The binder covers a largely hydrophobic stretch along the helices of an ESAT-6-like protein from Eubacteriales, with a charged arginine and lysine alongside and a loop tryptophan at one end. It is a 94-residue minibinder that lays two helices against this surface.

Target: MADANIKVDPKQLKNYSNNIKTGYKNMYSYLSESKTAVKNLKSTWTGSGSAEFYSRFDAIIGKCEEVLNVVNTYALTLSEAADVYSANEQKISSSAGKLKINLK

Starting binder: SKEEEEVNELFDELFDIVDEELDSPDFSLEKLAEMFRVLIVLLIVRFMINKTRELRNKAIEAVKERLKETENEKLKKILEKALKIVEEANKEDQ

All structures and binding outcomes here are computed predictions, not measurements. Each trial edits the reference, the best design so far, and is compared with it. Edited residues belong to the binder, and the residues they touch belong to the target.

## Trial 1: Positions 32 and 46

What happens with valine in place of Leu32, which touches Met27 and Cys64, and phenylalanine in place of Arg46, which touches Leu41 and Trp45?

Result: Predicted affinity falls sharply. Phe46 keeps both partners, but Val32 reaches only Met27, and the binder's Ala33 and Phe36 each lose a contact. The shorter valine may loosen the packing.

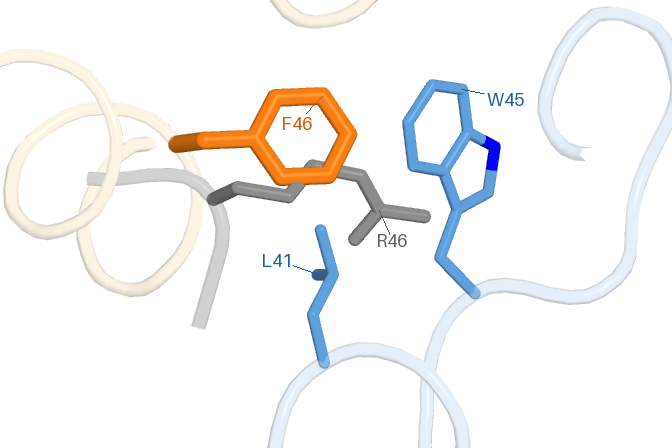
Phenylalanine in place of Arg46 near Leu41 and Trp45, with the old side chain gray, the new one orange and target residues blue. Dashes in these pictures mark polar contacts in a single prediction; the text goes by what most predictions agree on, which may be fewer bonds.

## Trial 2: Positions 27, 43 and 46

Phe27 rests on Val67, and Leu43 on Ser34, Ala37 and Val38. What about glutamine in place of each, plus lysine in place of Arg46?

Result: The predicted effect is strongly negative, with no reliable bound structure. Two hydrophobic contacts probably suffer from turning polar.

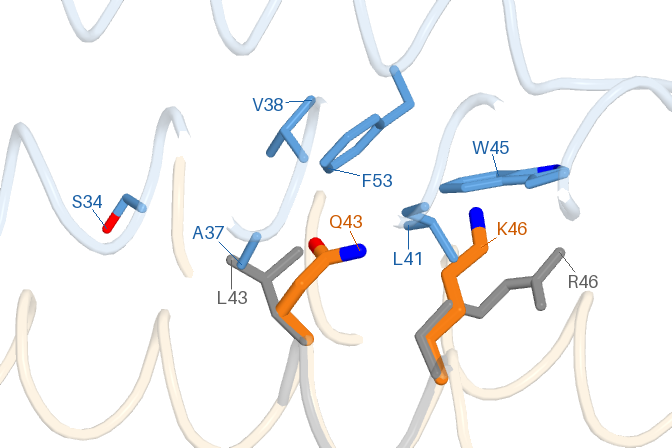
Gln43 and Lys46, overlaid on the reference pose, near Ala37, Val38, Leu41 and Trp45.

## Trial 3: Positions 39 and 43

How does the binder fare with methionine in place of Leu39, which touches Phe57, and proline in place of Leu43?

Result: Predicted affinity drops steeply, and the binder's placement becomes uncertain. Proline lacks a backbone NH and likely disrupts the second helix.

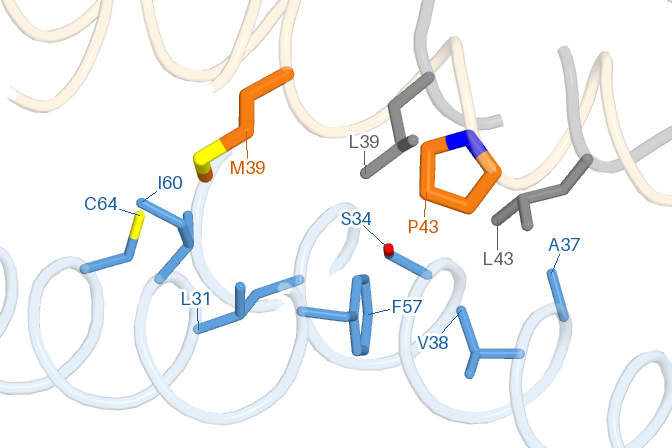
Pro43 and Met39 near Ser34, Ala37, Val38 and Phe57.

## Trial 4: Positions 11, 22 and 43

Phe11 meets Trp45 and Phe53, while Leu22 meets Lys63 and Cys64. What follows from tyrosine in place of Phe11, phenylalanine in place of Leu22 and alanine in place of Leu43?

Result: These edits are expected to reduce affinity greatly. No dependable complex emerges, perhaps because alanine leaves a gap against the target.

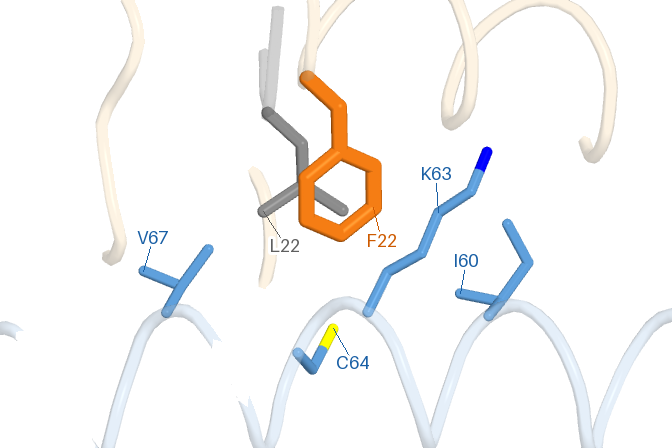
Phe22 near Ile60, Lys63, Cys64 and Val67.

## Trial 5: Positions 36 and 43

Phe36 lies against Met27, Leu31, Ile61 and Cys64. What of tyrosine in place of Phe36 and threonine in place of Leu43?

Result: Predicted affinity falls a long way, leaving the pose unsettled. Both edits bring hydroxyls to mostly nonpolar sites, where burying them may be costly.

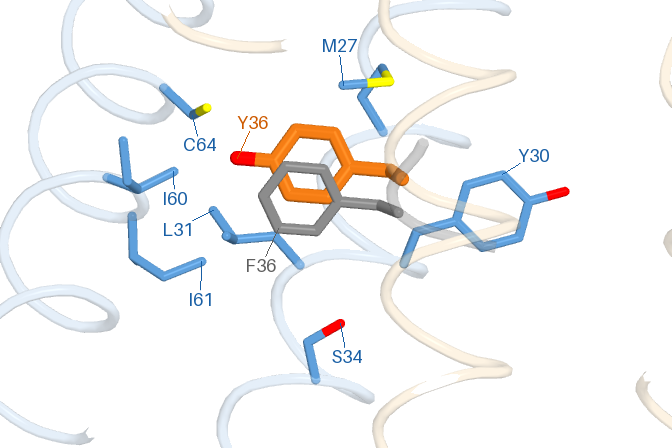
Tyr36 near Met27, Leu31, Ile61 and Cys64.

## Trial 6: Positions 27, 33 and 46

What about tyrosine in place of Phe27 (on Val67), serine in place of Ala33 (on Tyr30) and glutamine in place of Arg46 (on Leu41 and Trp45)?

Result: Predicted affinity rises, and this becomes the reference. All three keep their partners. The binder's Ile40, Leu43 and Phe47 gain contacts with Ser34, Phe53 and Leu41 respectively, while its Leu32 leaves Cys64. The second helix may sit more snugly, though no single edit can be credited.

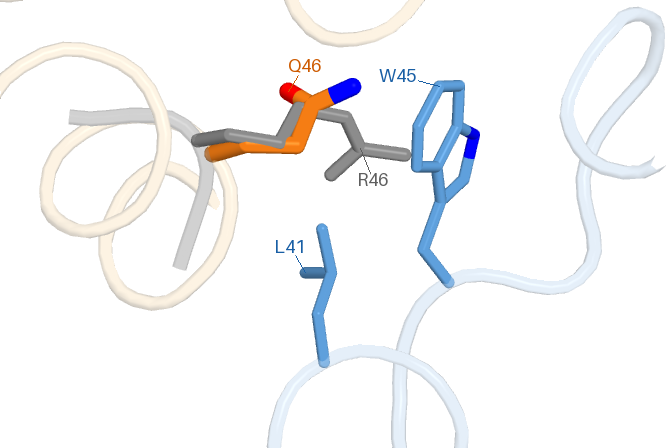
Gln46 beside Leu41 and Trp45.

## Trial 7: Positions 15 and 36

Phe15 touches Phe53, Arg56, Phe57 and Ile60, and Phe36 now also reaches Ser34 and Ile60. What comes of valine in place of Phe15 and leucine in place of Phe36?

Result: The predicted effect is heavily negative, with no trustworthy pose. Valine probably cannot span the four partners of Phe15.

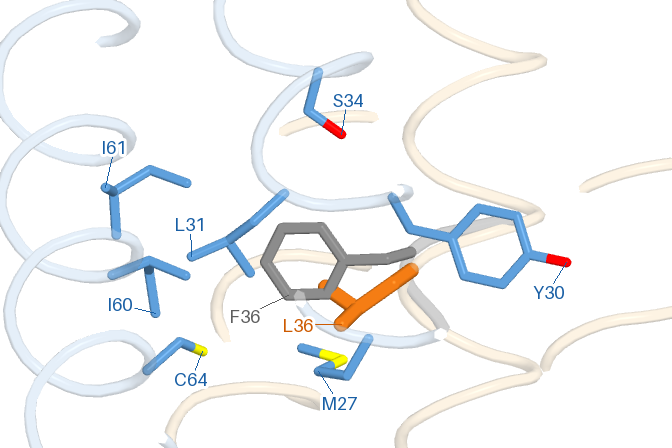
Leu36, overlaid on the reference pose, near Met27, Leu31 and Cys64.

## Trial 8: Positions 18 and 51

Val18 sits on Ile60, and Lys51 grazes Thr44. What happens with alanine in place of Val18 and glutamine in place of Lys51?

Result: Predicted affinity falls sharply. Ala18 still meets Ile60, Gln51 has no lasting partner, and contacts shift along both helices. These changes do not clearly explain so large a loss.

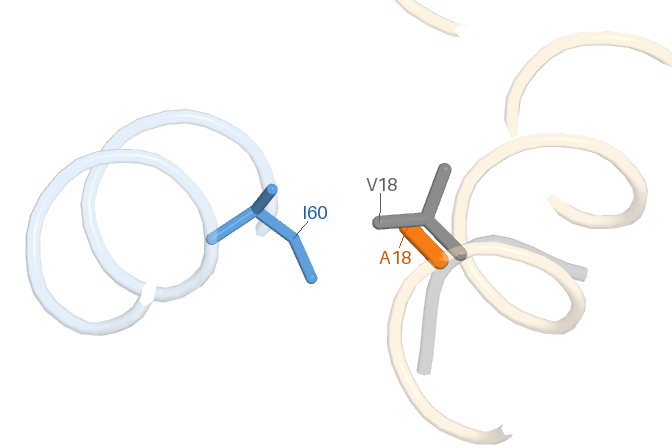
Ala18 beside Ile60.

## Trial 9: Positions 4, 22 and 43

Glu4 only brushes Trp45. How does serine in place of Glu4 combine with phenylalanine in place of Leu22 (on Lys63 and Cys64) and alanine in place of Leu43 (now also on Phe53)?

Result: The combination is expected to reduce affinity severely, and the pose is unresolved. The edits at 22 and 43, shared with trial 4, are the likelier causes.

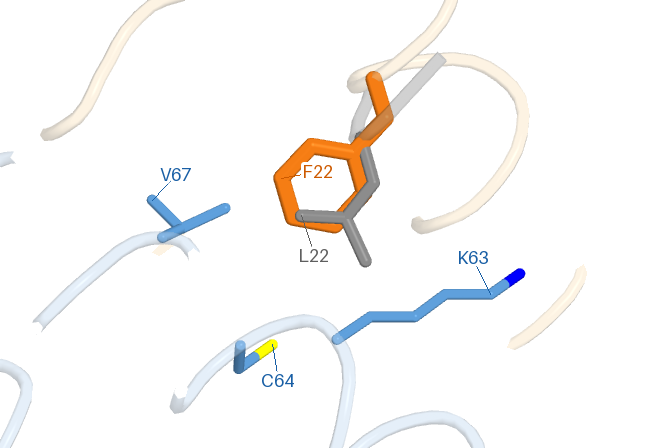
Phe22, overlaid on the reference pose, near Lys63, Cys64 and Val67.

## Trial 10: Positions 36 and 43

What about histidine in place of Phe36 and valine in place of Leu43, both broadly in contact with the target's helices?

Result: Predicted affinity plunges, and no convincing complex forms. Histidine may be too polar for its site, and valine too short.

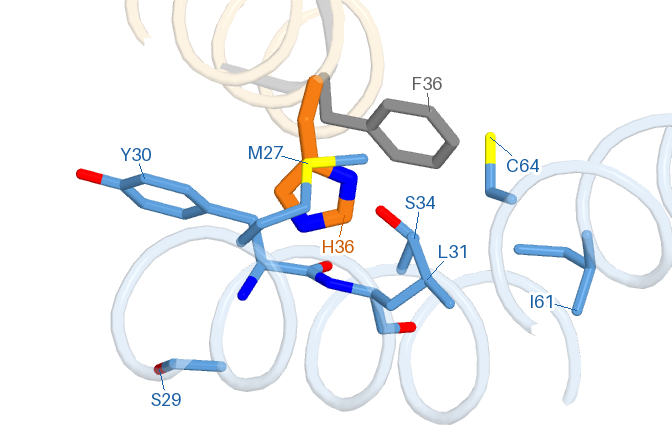
His36, overlaid on the reference pose, near Met27, Leu31 and Cys64.

## Trial 11: Positions 15, 16 and 43

Asp16 forms a salt bridge with Arg56. What follows from tyrosine in place of Asp16 and of the hydrophobic contacts Phe15 and Leu43?

Result: The predicted effect is strongly negative, with the binder's position in doubt. The charge pair is forfeited, and the ring at 43 may crowd the target.

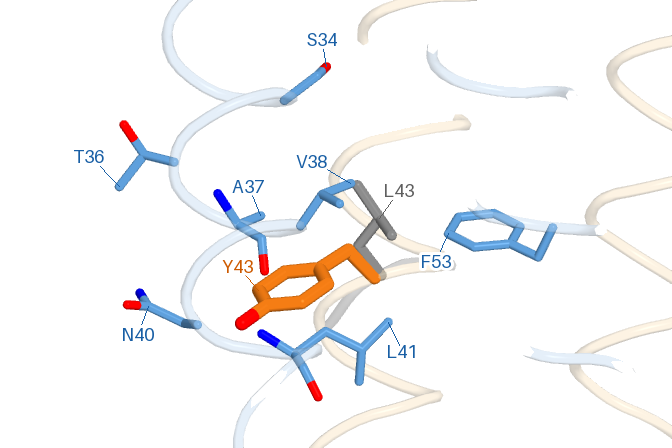
Tyr43, overlaid on the reference pose, near Ser34, Ala37, Val38 and Leu41.

## Trial 12: Positions 39 and 46

How do methionine in place of Leu39 (on Phe57) and valine in place of Gln46 (on Leu41 and Trp45) fare?

Result: Predicted affinity falls. Val46 keeps both partners, but Met39 only skims Ser34 and Phe57. The binder's Arg37 loses a hydrogen bond to Tyr30, and its Ile40 leaves Ser34, suggesting a looser second helix.

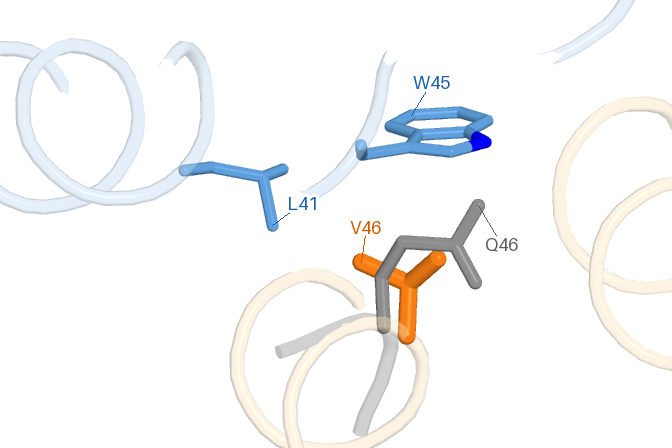
Val46 beside Leu41 and Trp45.

## Trial 13: Positions 11 and 32

What happens with tyrosine in place of Phe11 (on Trp45 and Phe53) and isoleucine in place of Leu32 (on Met27)?

Result: The pair is expected to reduce affinity greatly. Both keep their partners, while the binder's Asp12, Phe36 and Ile40 each lose an interaction. The contacts offer no clear explanation for a drop this size.

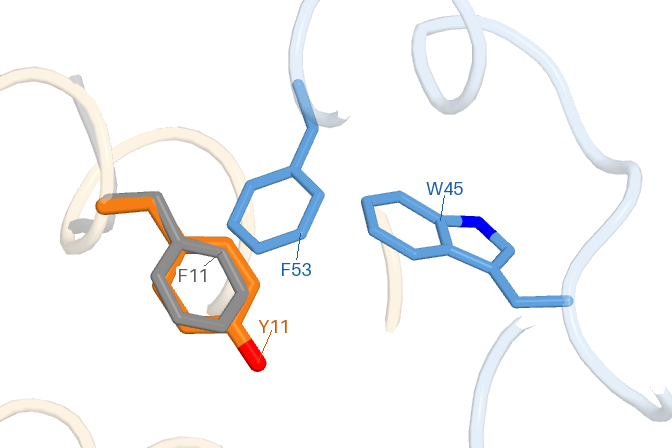
Tyr11 beside Trp45 and Phe53.

## Trial 14: Positions 22 and 32

What about phenylalanine in place of Leu22 (on Lys63 and Cys64) with valine in place of Leu32 (on Met27)?

Result: Predicted affinity drops steeply, without a reliable pose. Every trial with Phe22 has ended this way, so the ring may be too bulky, though it never appears alone.

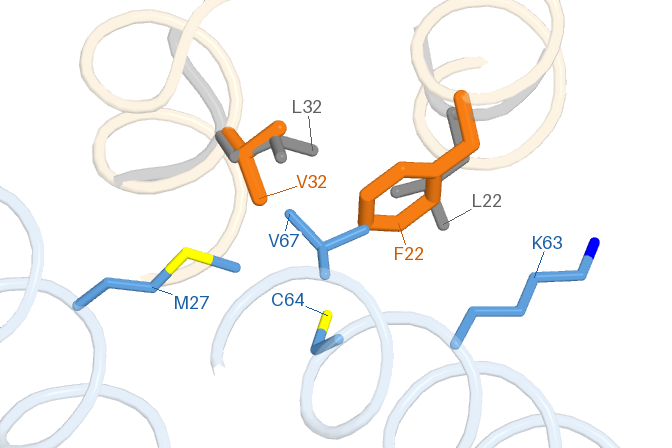
Phe22 and Val32 near Met27, Lys63, Cys64 and Val67.

## Trial 15: Positions 15 and 22

What comes of leucine in place of Phe15, with its four partners, and methionine in place of Leu22, beside Lys63 and Cys64?

Result: The predicted effect is very negative, and the binding mode is uncertain. Both remain hydrophobic, so shape probably matters too.

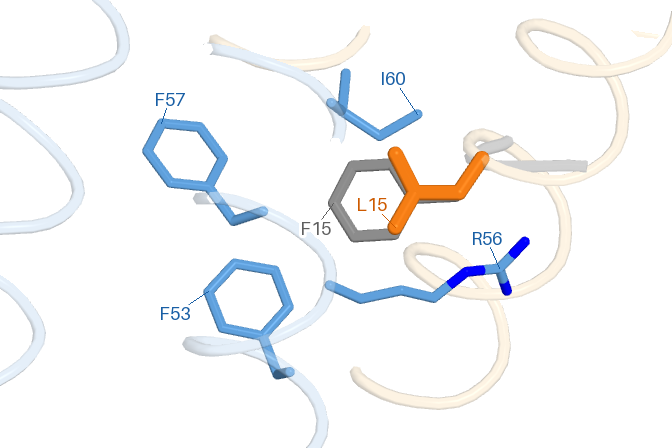
Leu15, overlaid on the reference pose, near Phe53, Arg56, Phe57 and Ile60.

## Trial 16: Positions 36 and 47

Phe47 touches Asn40, Leu41 and Thr44. What follows from glutamine in place of Phe47 and isoleucine in place of Phe36, near Met27 and Leu31?

Result: Predicted affinity rises, and both edits join the reference. Ile36 meets only Tyr30 and Leu31, and Gln47 brushes Asn40 and Leu41. The binder's Leu29 shifts from Val71 to Met27, and its Asp12 loses a backbone hydrogen bond to Arg56. Thinner contacts do not explain the gain, though glutamine may suit the polar edge around Asn40.

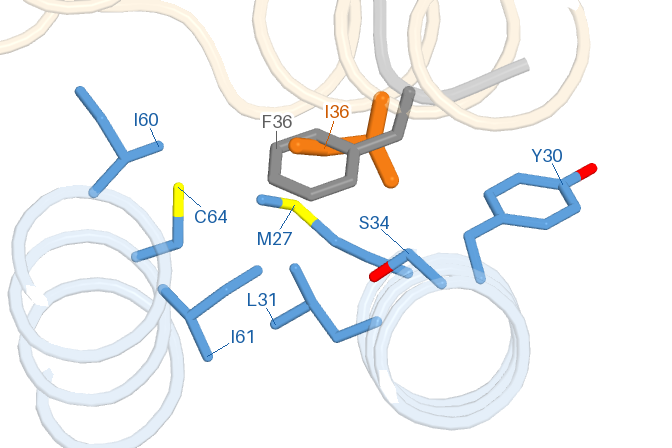
Ile36 near Met27, Tyr30 and Leu31.

## Trial 17: Positions 27 and 28

In the binder's loop, Tyr27 rests on Val67 and Ser28 grazes Lys104. What about serine in place of Tyr27 and leucine in place of Ser28?

Result: Predicted affinity falls sharply, and the pose is unclear. Serine is probably too small to cover Val67.

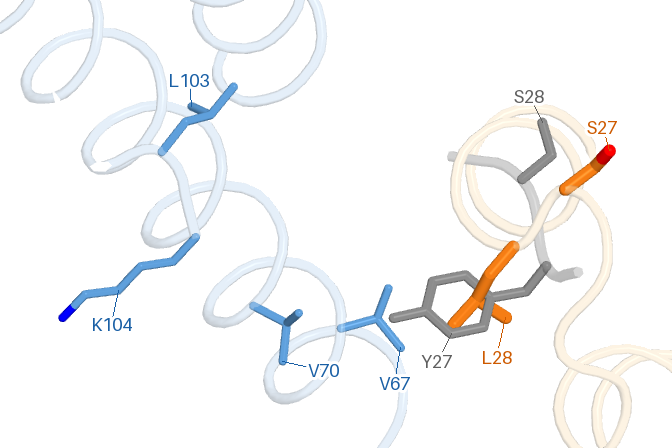
Ser27 and Leu28 near Val67, Val70, Leu103 and Lys104.

## Trial 18: Positions 18 and 19

Asp19 forms salt bridges with Arg56 and Lys63. How do tyrosine in place of Asp19 and lysine in place of Val18 (on Ile60) fare?

Result: They are expected to reduce affinity drastically, with no dependable pose. Removing an acid and adding a base likely suits this positive patch poorly.

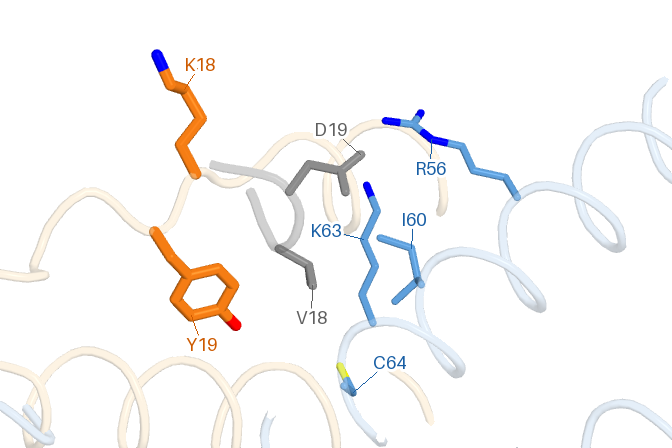
Tyr19 and Lys18, overlaid on the reference pose, near Arg56, Ile60 and Lys63.

## Trial 19: Positions 40 and 43

What happens with threonine in place of Ile40 (on Tyr30, Glu33 and Ser34) and methionine in place of Leu43 (on Ser34, Ala37, Val38 and Phe53)?

Result: The predicted effect is positive, and both edits are kept. Thr40 touches the target only lightly, while Met43 holds all four partners and adds Leu41 and Phe57. The binder's Leu29 regains Val71, and its Gln47 settles against Asn40 and Thr44. Methionine's flexible reach plausibly helps, though its effect is not isolated.

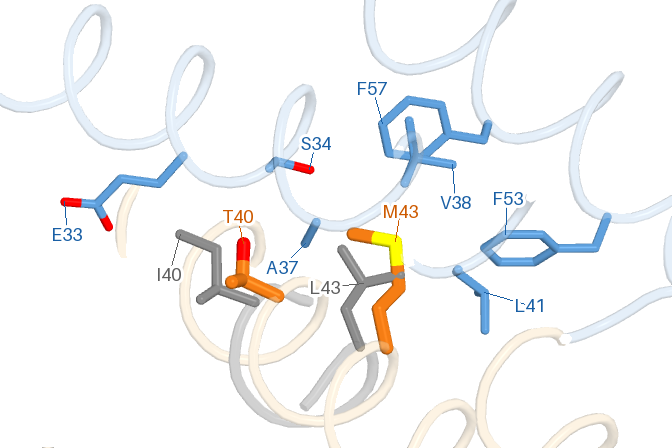
Met43 and Thr40 near Glu33, Ser34, Ala37, Val38, Leu41, Phe53 and Phe57.

## What this target wants

The best design comes from trial 19. It carries Tyr27, Ser33, Ile36, Thr40, Met43, Gln46 and Gln47, and its predicted affinity is far above the start's, with a confidently modelled interface.

Final binder: SKEEEEVNELFDELFDIVDEELDSPDYSLEKLSEMIRVLTVLMIVQQMINKTRELRNKAIEAVKERLKETENEKLKKILEKALKIVEEANKEDQ

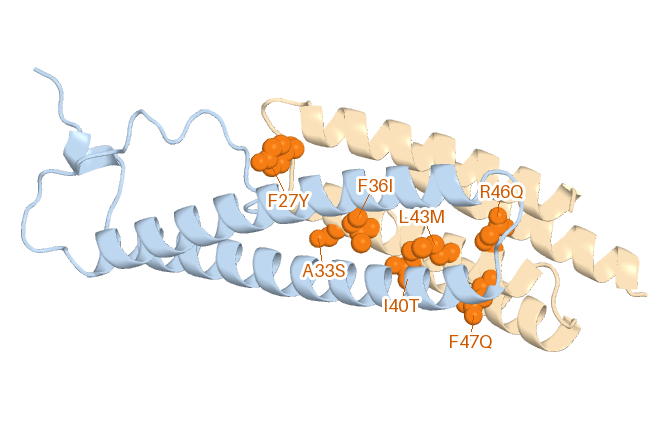
The final complex, with the target pale blue, the binder pale orange and side chains that differ from the start as orange spheres.

Since edits always came in groups, preferences at single positions are inferences. On the binder's first helix, the predictions favor phenylalanines at 11 and 15 against the target's aromatic residues, Val18 on the target's Ile60, and leucine at 22. They also favor aspartates at 12, 16 and 19, facing the target's Arg56 and Lys63. In the binder's loop, they favor an aromatic ring at 27 over the target's Val67.

On the second helix, the predictions favor leucines at 29, 32 and 39, isoleucine at 36, and a long, flexible, nonpolar side chain at 43, ideally methionine. Polar residues fit at 33, 40, 46 and 47. They disfavor short, polar, aromatic or proline replacements at 43, polar rings at 36, a ring at 22, smaller side chains at 15 or 27, and the loss of acids facing the target's positive patch.